# Reshaping a nanobody against a CsbD family protein

The target is a bacterial CsbD family protein.

Target sequence: MIKRTLTAIALSTALVSGVVYADGVWDQIEGNWTQFKGQVQDTWGELTDDEMDQIEGKRDQLVGIIQEKYGLAKEAAEQQVDEWAEKIGS

Starting nanobody, numbered sequentially along the chain: QVQLQESGGGLVQAGGSLRLSCAVSGSFGSILVMDWYRQAPGKQRELVASLNNRDYAVYADSVKGRFTITRDNAKNTVYLQMNSLKPEDTAVYYCHAVVRDLYDSSKPYAYWGQGTQVTVSS

The two are predicted to dock like this:
């Protein structure tokens, strides 16, 4: 039995809509967190598996951990996270 | 002790280009993030571009498509290529770096450069 099940859902997140909503994207990320963890860690390699479990797909949790791990101001971390999420929603 | 040294600023006509450089020197373990900020007279300092150690880059909306942040890891140097410059880009540009301490600090430390003036004339 193949244990890797995540790749097909990343392709399905390319669902096209006429409007990109940051809140709507975060509902999708939260509901599918197991599937988005790898993409988050690929972007922010300093995040640990325990921190990923702590985030649970919530925007504000990801922002807070990026602030702490990367020593960034809140606004800088928010911009990184929001731009990453926009790319997922597009 | 970590030092950031900017270079490449100056006076340029609108539509022109400049490349800023920021070299990181001193005693540090690794660089986590390298950024450019700018501050125009009477305005708050704002993030222009940020590049993390996975090459994830973000830009201020006002510079997207015109500015590009890159790095040379061998030289511990970040660059900001600024194309299609506008008078509104006139500011002091500051390098900012977040580094991991050489002596095994788990907490990152942030350092700022002294700034370099960019003036775009119309």

All structures and binding outcomes here are computed predictions, untested by experiment.

## Trial 1: P108->K

P108, in the binder's CDR3, only grazes the target from E68 to G71. With lysine there, the modelled interaction gets stronger, and this variant replaces the starting design as the reference. K108 rests against target K69, so its longer reach probably turns a glancing contact into a useful one.

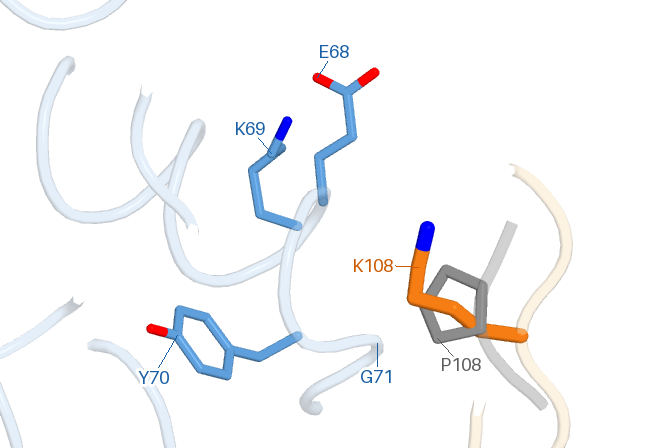
P108->K beside target E68, K69, Y70 and G71, with the old side chain gray, the new one orange and target residues blue. The close-ups each come from a single predicted structure, whose polar contacts are dashed; the text follows the consensus of the predictions, so the two can differ.

## Trial 2: N52->V

The binder's N52, in CDR2, hydrogen-bonds to the backbone of target T43. Computed binding drops sharply with valine, and N52 stays. The variant has no reliable docking position, plausibly because a valine side chain cannot supply that bond.

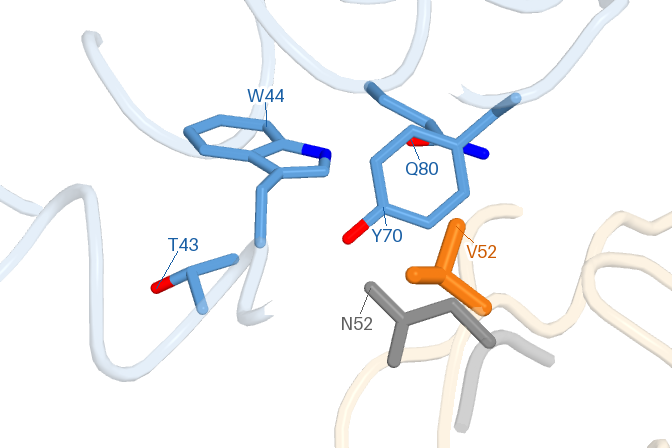
N52->V with target T43, W44, Y70 and Q80.

## Trial 3: V58->L

V58 in CDR2 lies against target Q79, Q80 and E83. Leucine underperforms in silico and is dropped. It touches the same residues, and binder K108 gains a hydrogen bond to the target's E68 backbone, but binder L47, Y56 and Y59 lose contact with target A76, W44 and Q79, respectively. The longer side chain seems to nudge its neighbours out of place.

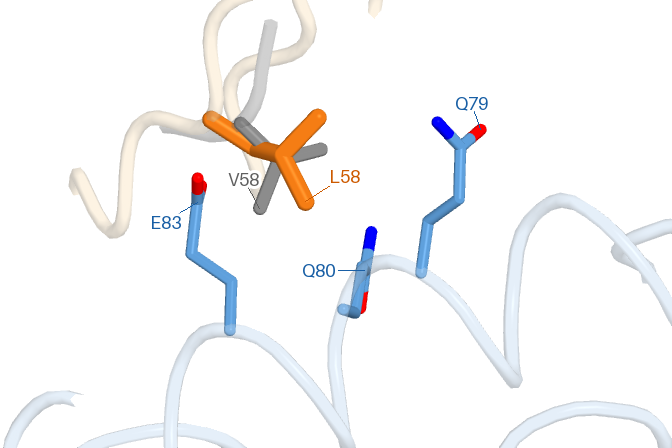
V58->L against target Q79, Q80 and E83.

## Trial 4: N52->L

Leucine replaces the CDR2 asparagine that bonds to the target's T43 backbone. The predicted effect is strongly negative, so the reference stands. No dependable binding geometry emerges. Since leucine is close to asparagine in size, the missing polar amide is the likelier cause.

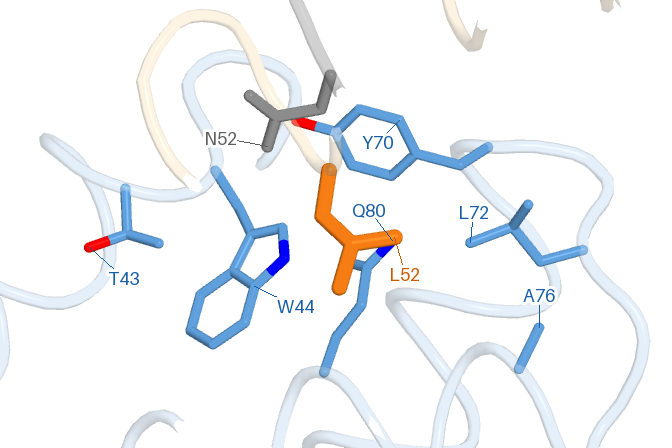
N52->L, laid onto the earlier design's pose, with target T43, W44, Y70, L72, A76 and Q80.

## Trial 5: Y56->M

Y56 in CDR2 nestles among target T43, W44, Q80 and W84, hydrogen-bonding to the backbone of Q80 and W84. Methionine makes the modelled interaction much weaker and is not kept. It touches target T43, Q80, E83 and W84, but the hydrogen bonds and W44 contact vanish, and binder R54 leaves target G45. The site apparently needs the ring, the hydroxyl or both.

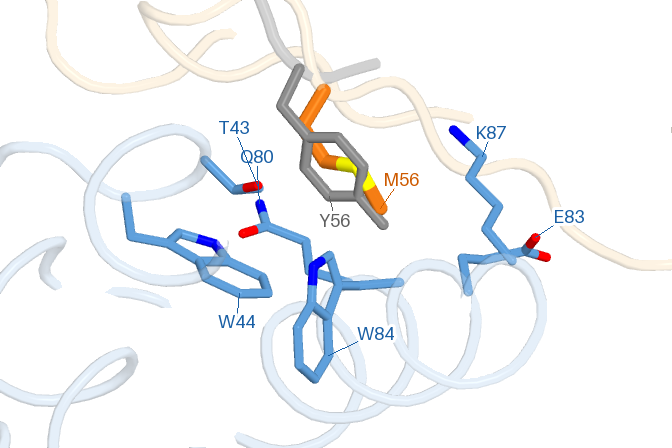
Y56->M among target T43, W44, Q80, E83, W84 and K87.

## Trial 6: Y59->F

Y59 in CDR2 bonds to target Q79 through its own backbone. Removing its hydroxyl leaves computed binding about level, and the reference keeps tyrosine. The F59 backbone bonds to target Q79 and E83, while binder K108 gains a bond to the target's E68 backbone. These additions bring no clear benefit, and the hydroxyl looks dispensable.

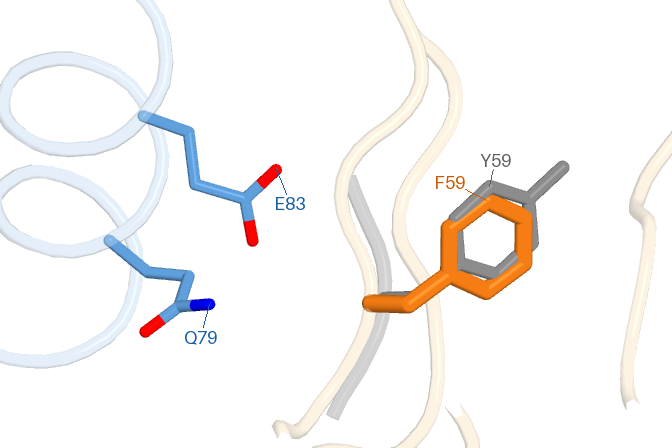
Y59->F near target Q79 and E83.

## Trial 7: R54->Y

R54 in CDR2 hydrogen-bonds to the target backbone at Q41 and D42 and leans on T43 and G45. Tyrosine is predicted to destabilize the complex severely, so arginine remains. Y54 holds only target G45, and binder V58 loses target Q79. Arginine's flexible reach and hydrogen-bond donors probably suit the backbone carbonyls at this helix end far better than a rigid ring does.

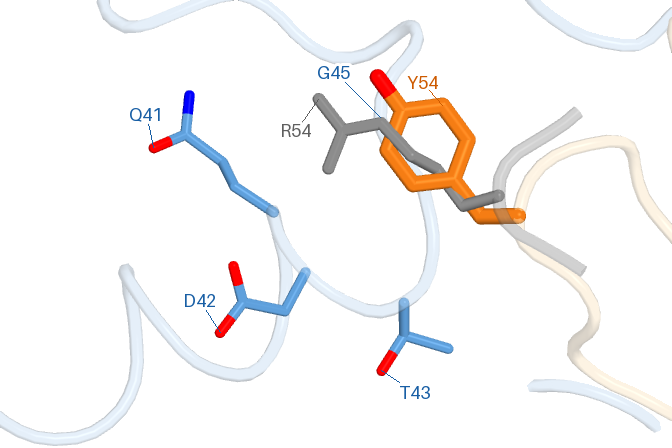
R54->Y with target Q41, D42, T43 and G45.

## Trial 8: N53->L

N53 in CDR2 forms a hydrogen bond with target E46. The leucine variant badly underperforms in silico and is set aside. Its placement on the target is uncertain, but trading a hydrogen-bond donor for hydrocarbon beside a carboxylate is likely to be costly.

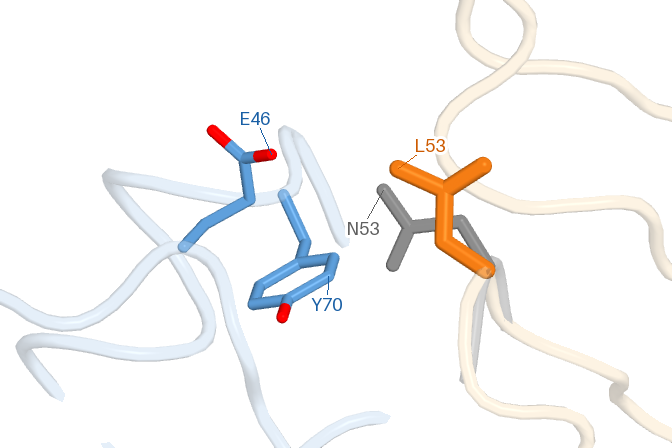
N53->L beside target E46 and Y70.

## Trial 9: Y109->E

Y109 in CDR3 makes no lasting contact with the target. Glutamate has an essentially neutral predicted effect and is not carried forward. It does not engage the target either, which probably explains why such different chemistry matters so little.

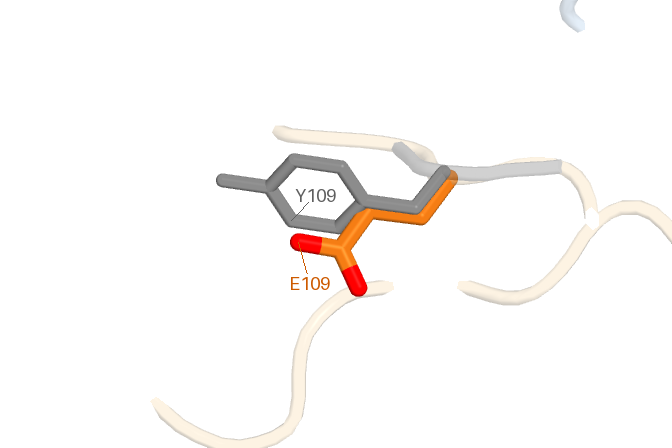
Y109->E, with no target residue close enough to draw.

## Trial 10: N52->Y and Y56->N

These CDR2 residues trade identities. In the reference, N52 bonds to the target's T43 backbone, while Y56 contacts target T43, W44, Q80 and W84. Computed binding goes down steeply, and neither change is kept. The variant finds no convincing placement. The damage cannot be assigned to either change, though the earlier trials suggest that both original side chains matter.

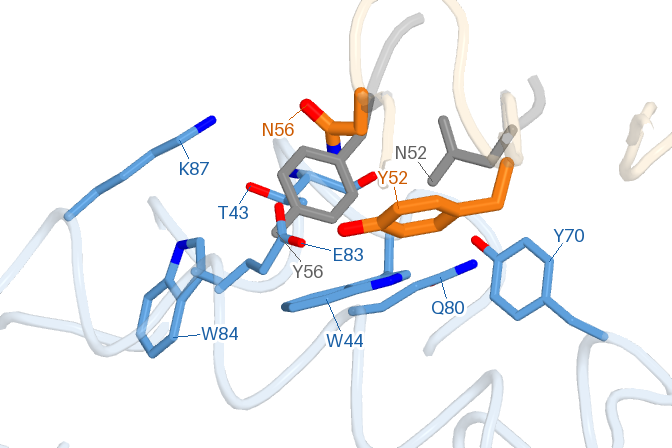
N52->Y and Y56->N, laid onto the earlier design's pose, with target T43, W44, Y70, Q80, E83, W84 and K87.

## Trial 11: R100->S

R100 in CDR3 forms a salt bridge with target E46. The modelled interaction gets weaker with serine, and the reference is unchanged. Short and uncharged, S100 has no persistent target contact, which points to the lost charge pair as the cause.

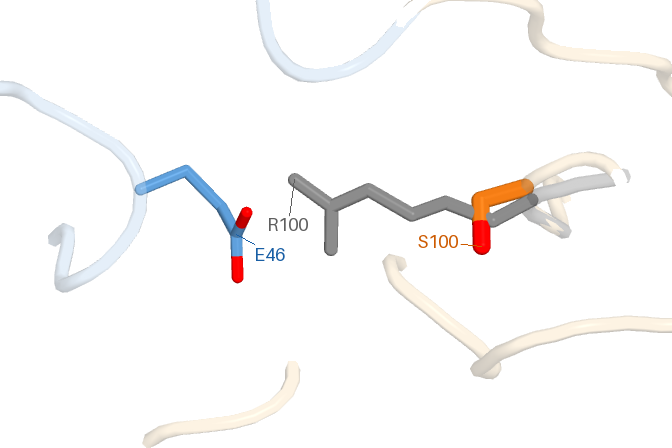
R100->S with target E46.

## Trial 12: V58->H

Histidine takes the place of the CDR2 valine that sits against target Q79, Q80 and E83. The predicted effect is heavily negative, so valine stays. H58 keeps those contacts and adds hydrogen bonds to target Q79 and E83. However, binder Y56 loses its packing against target W44 and Q80, and binder Y59 its bond to Q79. As with leucine, bulk here appears to disrupt the surrounding fit.

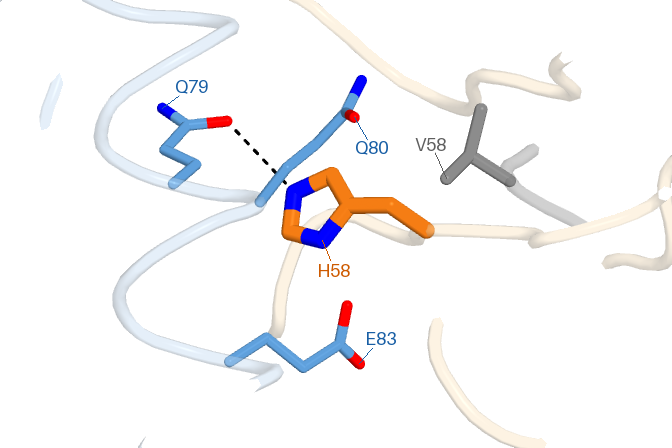
V58->H against target Q79, Q80 and E83.

## Trial 13: D35->E

D35 in CDR1 just brushes target L72. Glutamate outperforms it in silico and joins K108 in the new reference. E35 reaches target A76 as well as L72, though only lightly. The extra methylene may improve the fit, but such faint contacts do not really explain the gain.

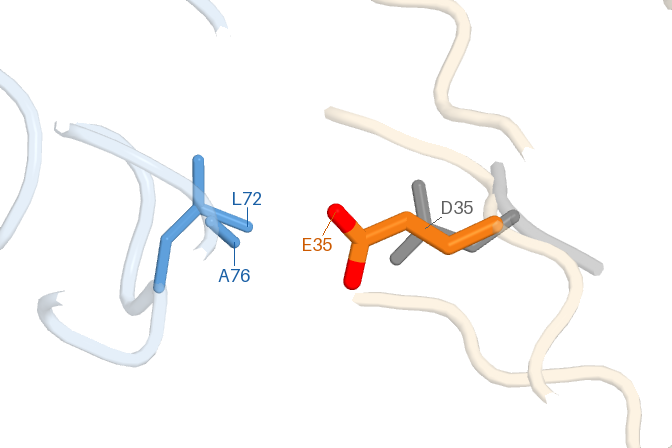
D35->E near target L72 and A76.

## Trial 14: L32->I

L32 in CDR1 rests on target E46 and Y70. Computed binding goes down with isoleucine, so leucine is retained. I32 touches the same residues, leaving no obvious explanation, although branching nearer the backbone may fit less comfortably.

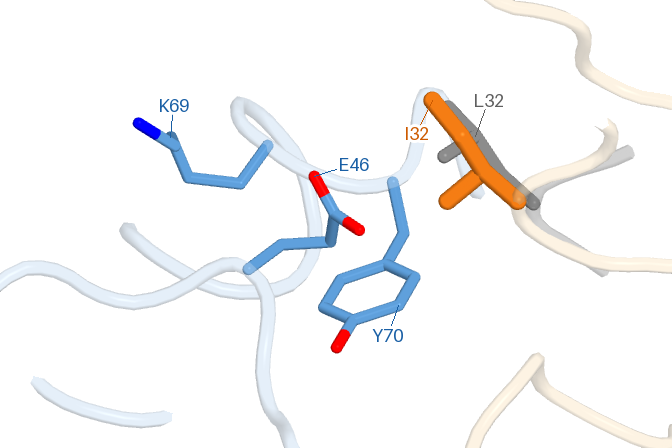
L32->I with target E46, K69 and Y70.

## Trial 15: V98->I

V98 in CDR3 sits against target G71. With isoleucine the modelled interaction is about as strong, and the reference holds. I98 spreads across target Y70, G71 and L72, and binder V33 gains contact with Y70. There seems to be room for the added methyl, but little reward for it.

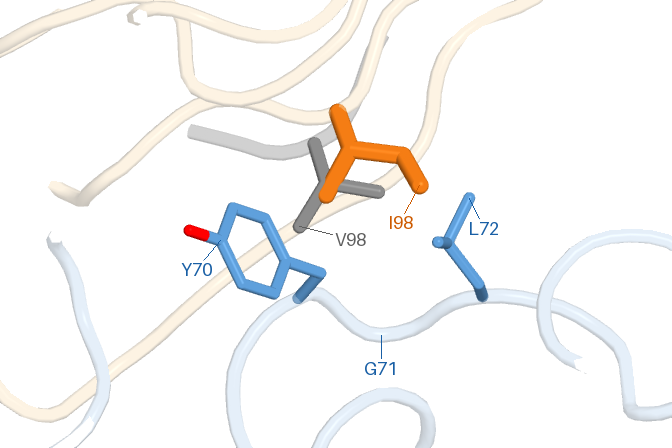
V98->I beside target Y70, G71 and L72.

## Trial 16: V58->T and R100->K

V58 in CDR2 contacts target Q79, Q80 and E83, while R100 in CDR3 pairs with target E46. Together the changes are predicted to stabilize the complex, and both enter the reference. T58 preserves the packing and adds a hydrogen bond to target Q79, K100 keeps the salt bridge, and the backbone bond of binder Y59 moves from target Q79 to E83. Threonine plausibly offers polarity without the bulk of leucine or histidine, but neither change is tested alone, so the gain belongs to the pair.

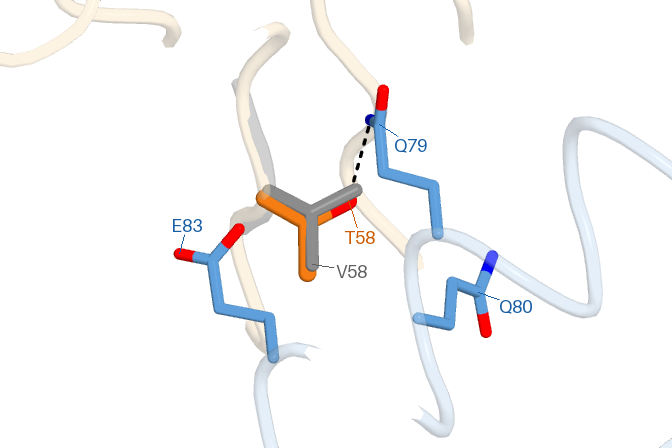
V58->T against target Q79, Q80 and E83.

## Trial 17: A110->Y

A110 in CDR3 has no consistent partner on the target. The predicted effect of tyrosine is negative, and alanine stays. Y110 does reach target G71, so the contacts do not account for the loss; perhaps the large ring strains the loop.

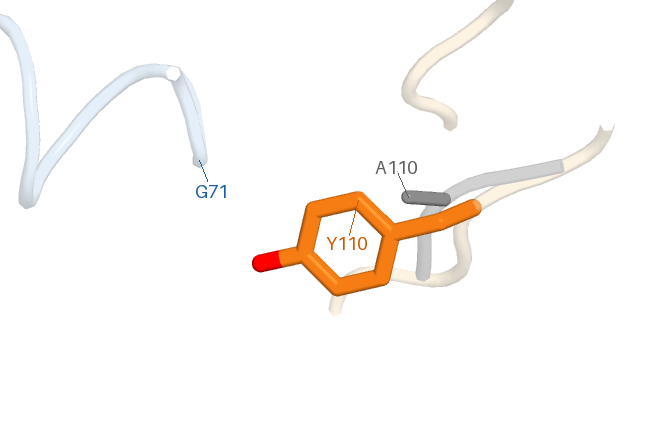
A110->Y near target G71.

## Trial 18: D55->G

D55 lies in CDR2 but has no sustained contact with the target. Computed binding hardly moves with glycine, and the change is not adopted. G55 is equally disengaged, suggesting that this position contributes little directly.

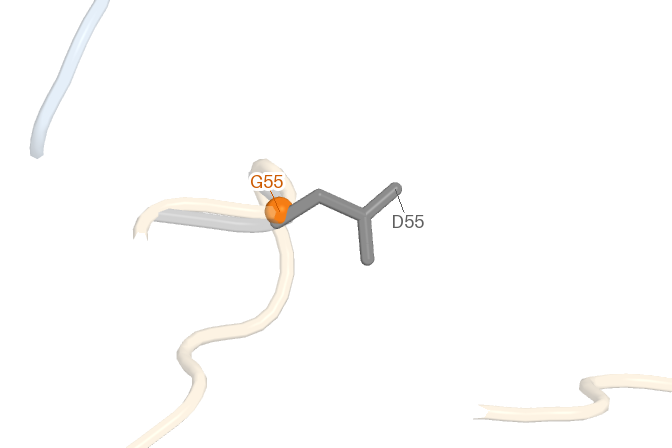
D55->G, with no target residue near enough to show.

## The final design

The best design is the reference from trial 16, carrying D35->E, V58->T, R100->K and P108->K. Its modelled interaction is far stronger than that of the starting nanobody, and its interface is predicted with confidence.

Final sequence: QVQLQESGGGLVQAGGSLRLSCAVSGSFGSILVMEWYRQAPGKQRELVASLNNRDYATYADSVKGRFTITRDNAKNTVYLQMNSLKPEDTAVYYCHAVVKDLYDSSKKYAYWGQGTQVTVSS

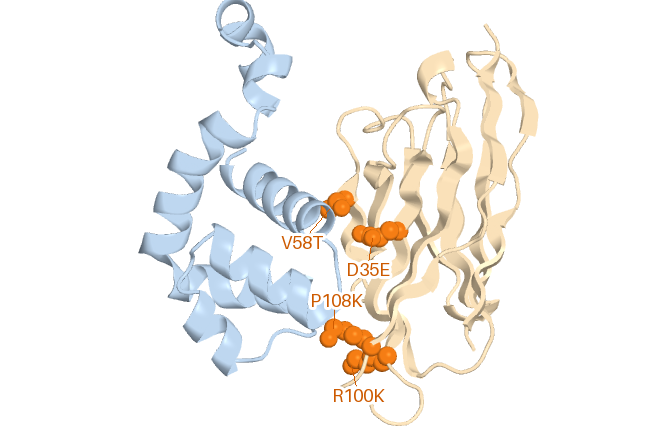
The whole final complex, with the target pale blue, the binder pale orange and the side chains that differ from the start as orange spheres.

## What this target wants from a binder

The predictions favor an interface built on CDR2. Binder N52 and R54 hydrogen-bond to the target backbone at T43 and D42, N53 bonds to target E46, and Y56 combines aromatic packing with backbone bonds at target Q80 and W84. Every replacement tried at these positions carries a large predicted penalty.

At binder position 58, the models prefer a small, branched side chain against target Q79, Q80 and E83, with threonine in the best design. They also favor a positive charge at 100 facing target E46, leucine at 32 against target E46 and Y70, and lysine at 108 along target E68 to G71. Glutamate is preferred to aspartate at binder position 35, for unclear reasons.

The predictions argue against hydrophobic replacements for the binder's N52 and N53, extra bulk at 58 or 110, and losing the charge at 100. The changes tried at 55, 59, 98 and 109 make little difference. Added contacts alone do not ensure better computed binding, particularly when they disturb the fit around binder Y56.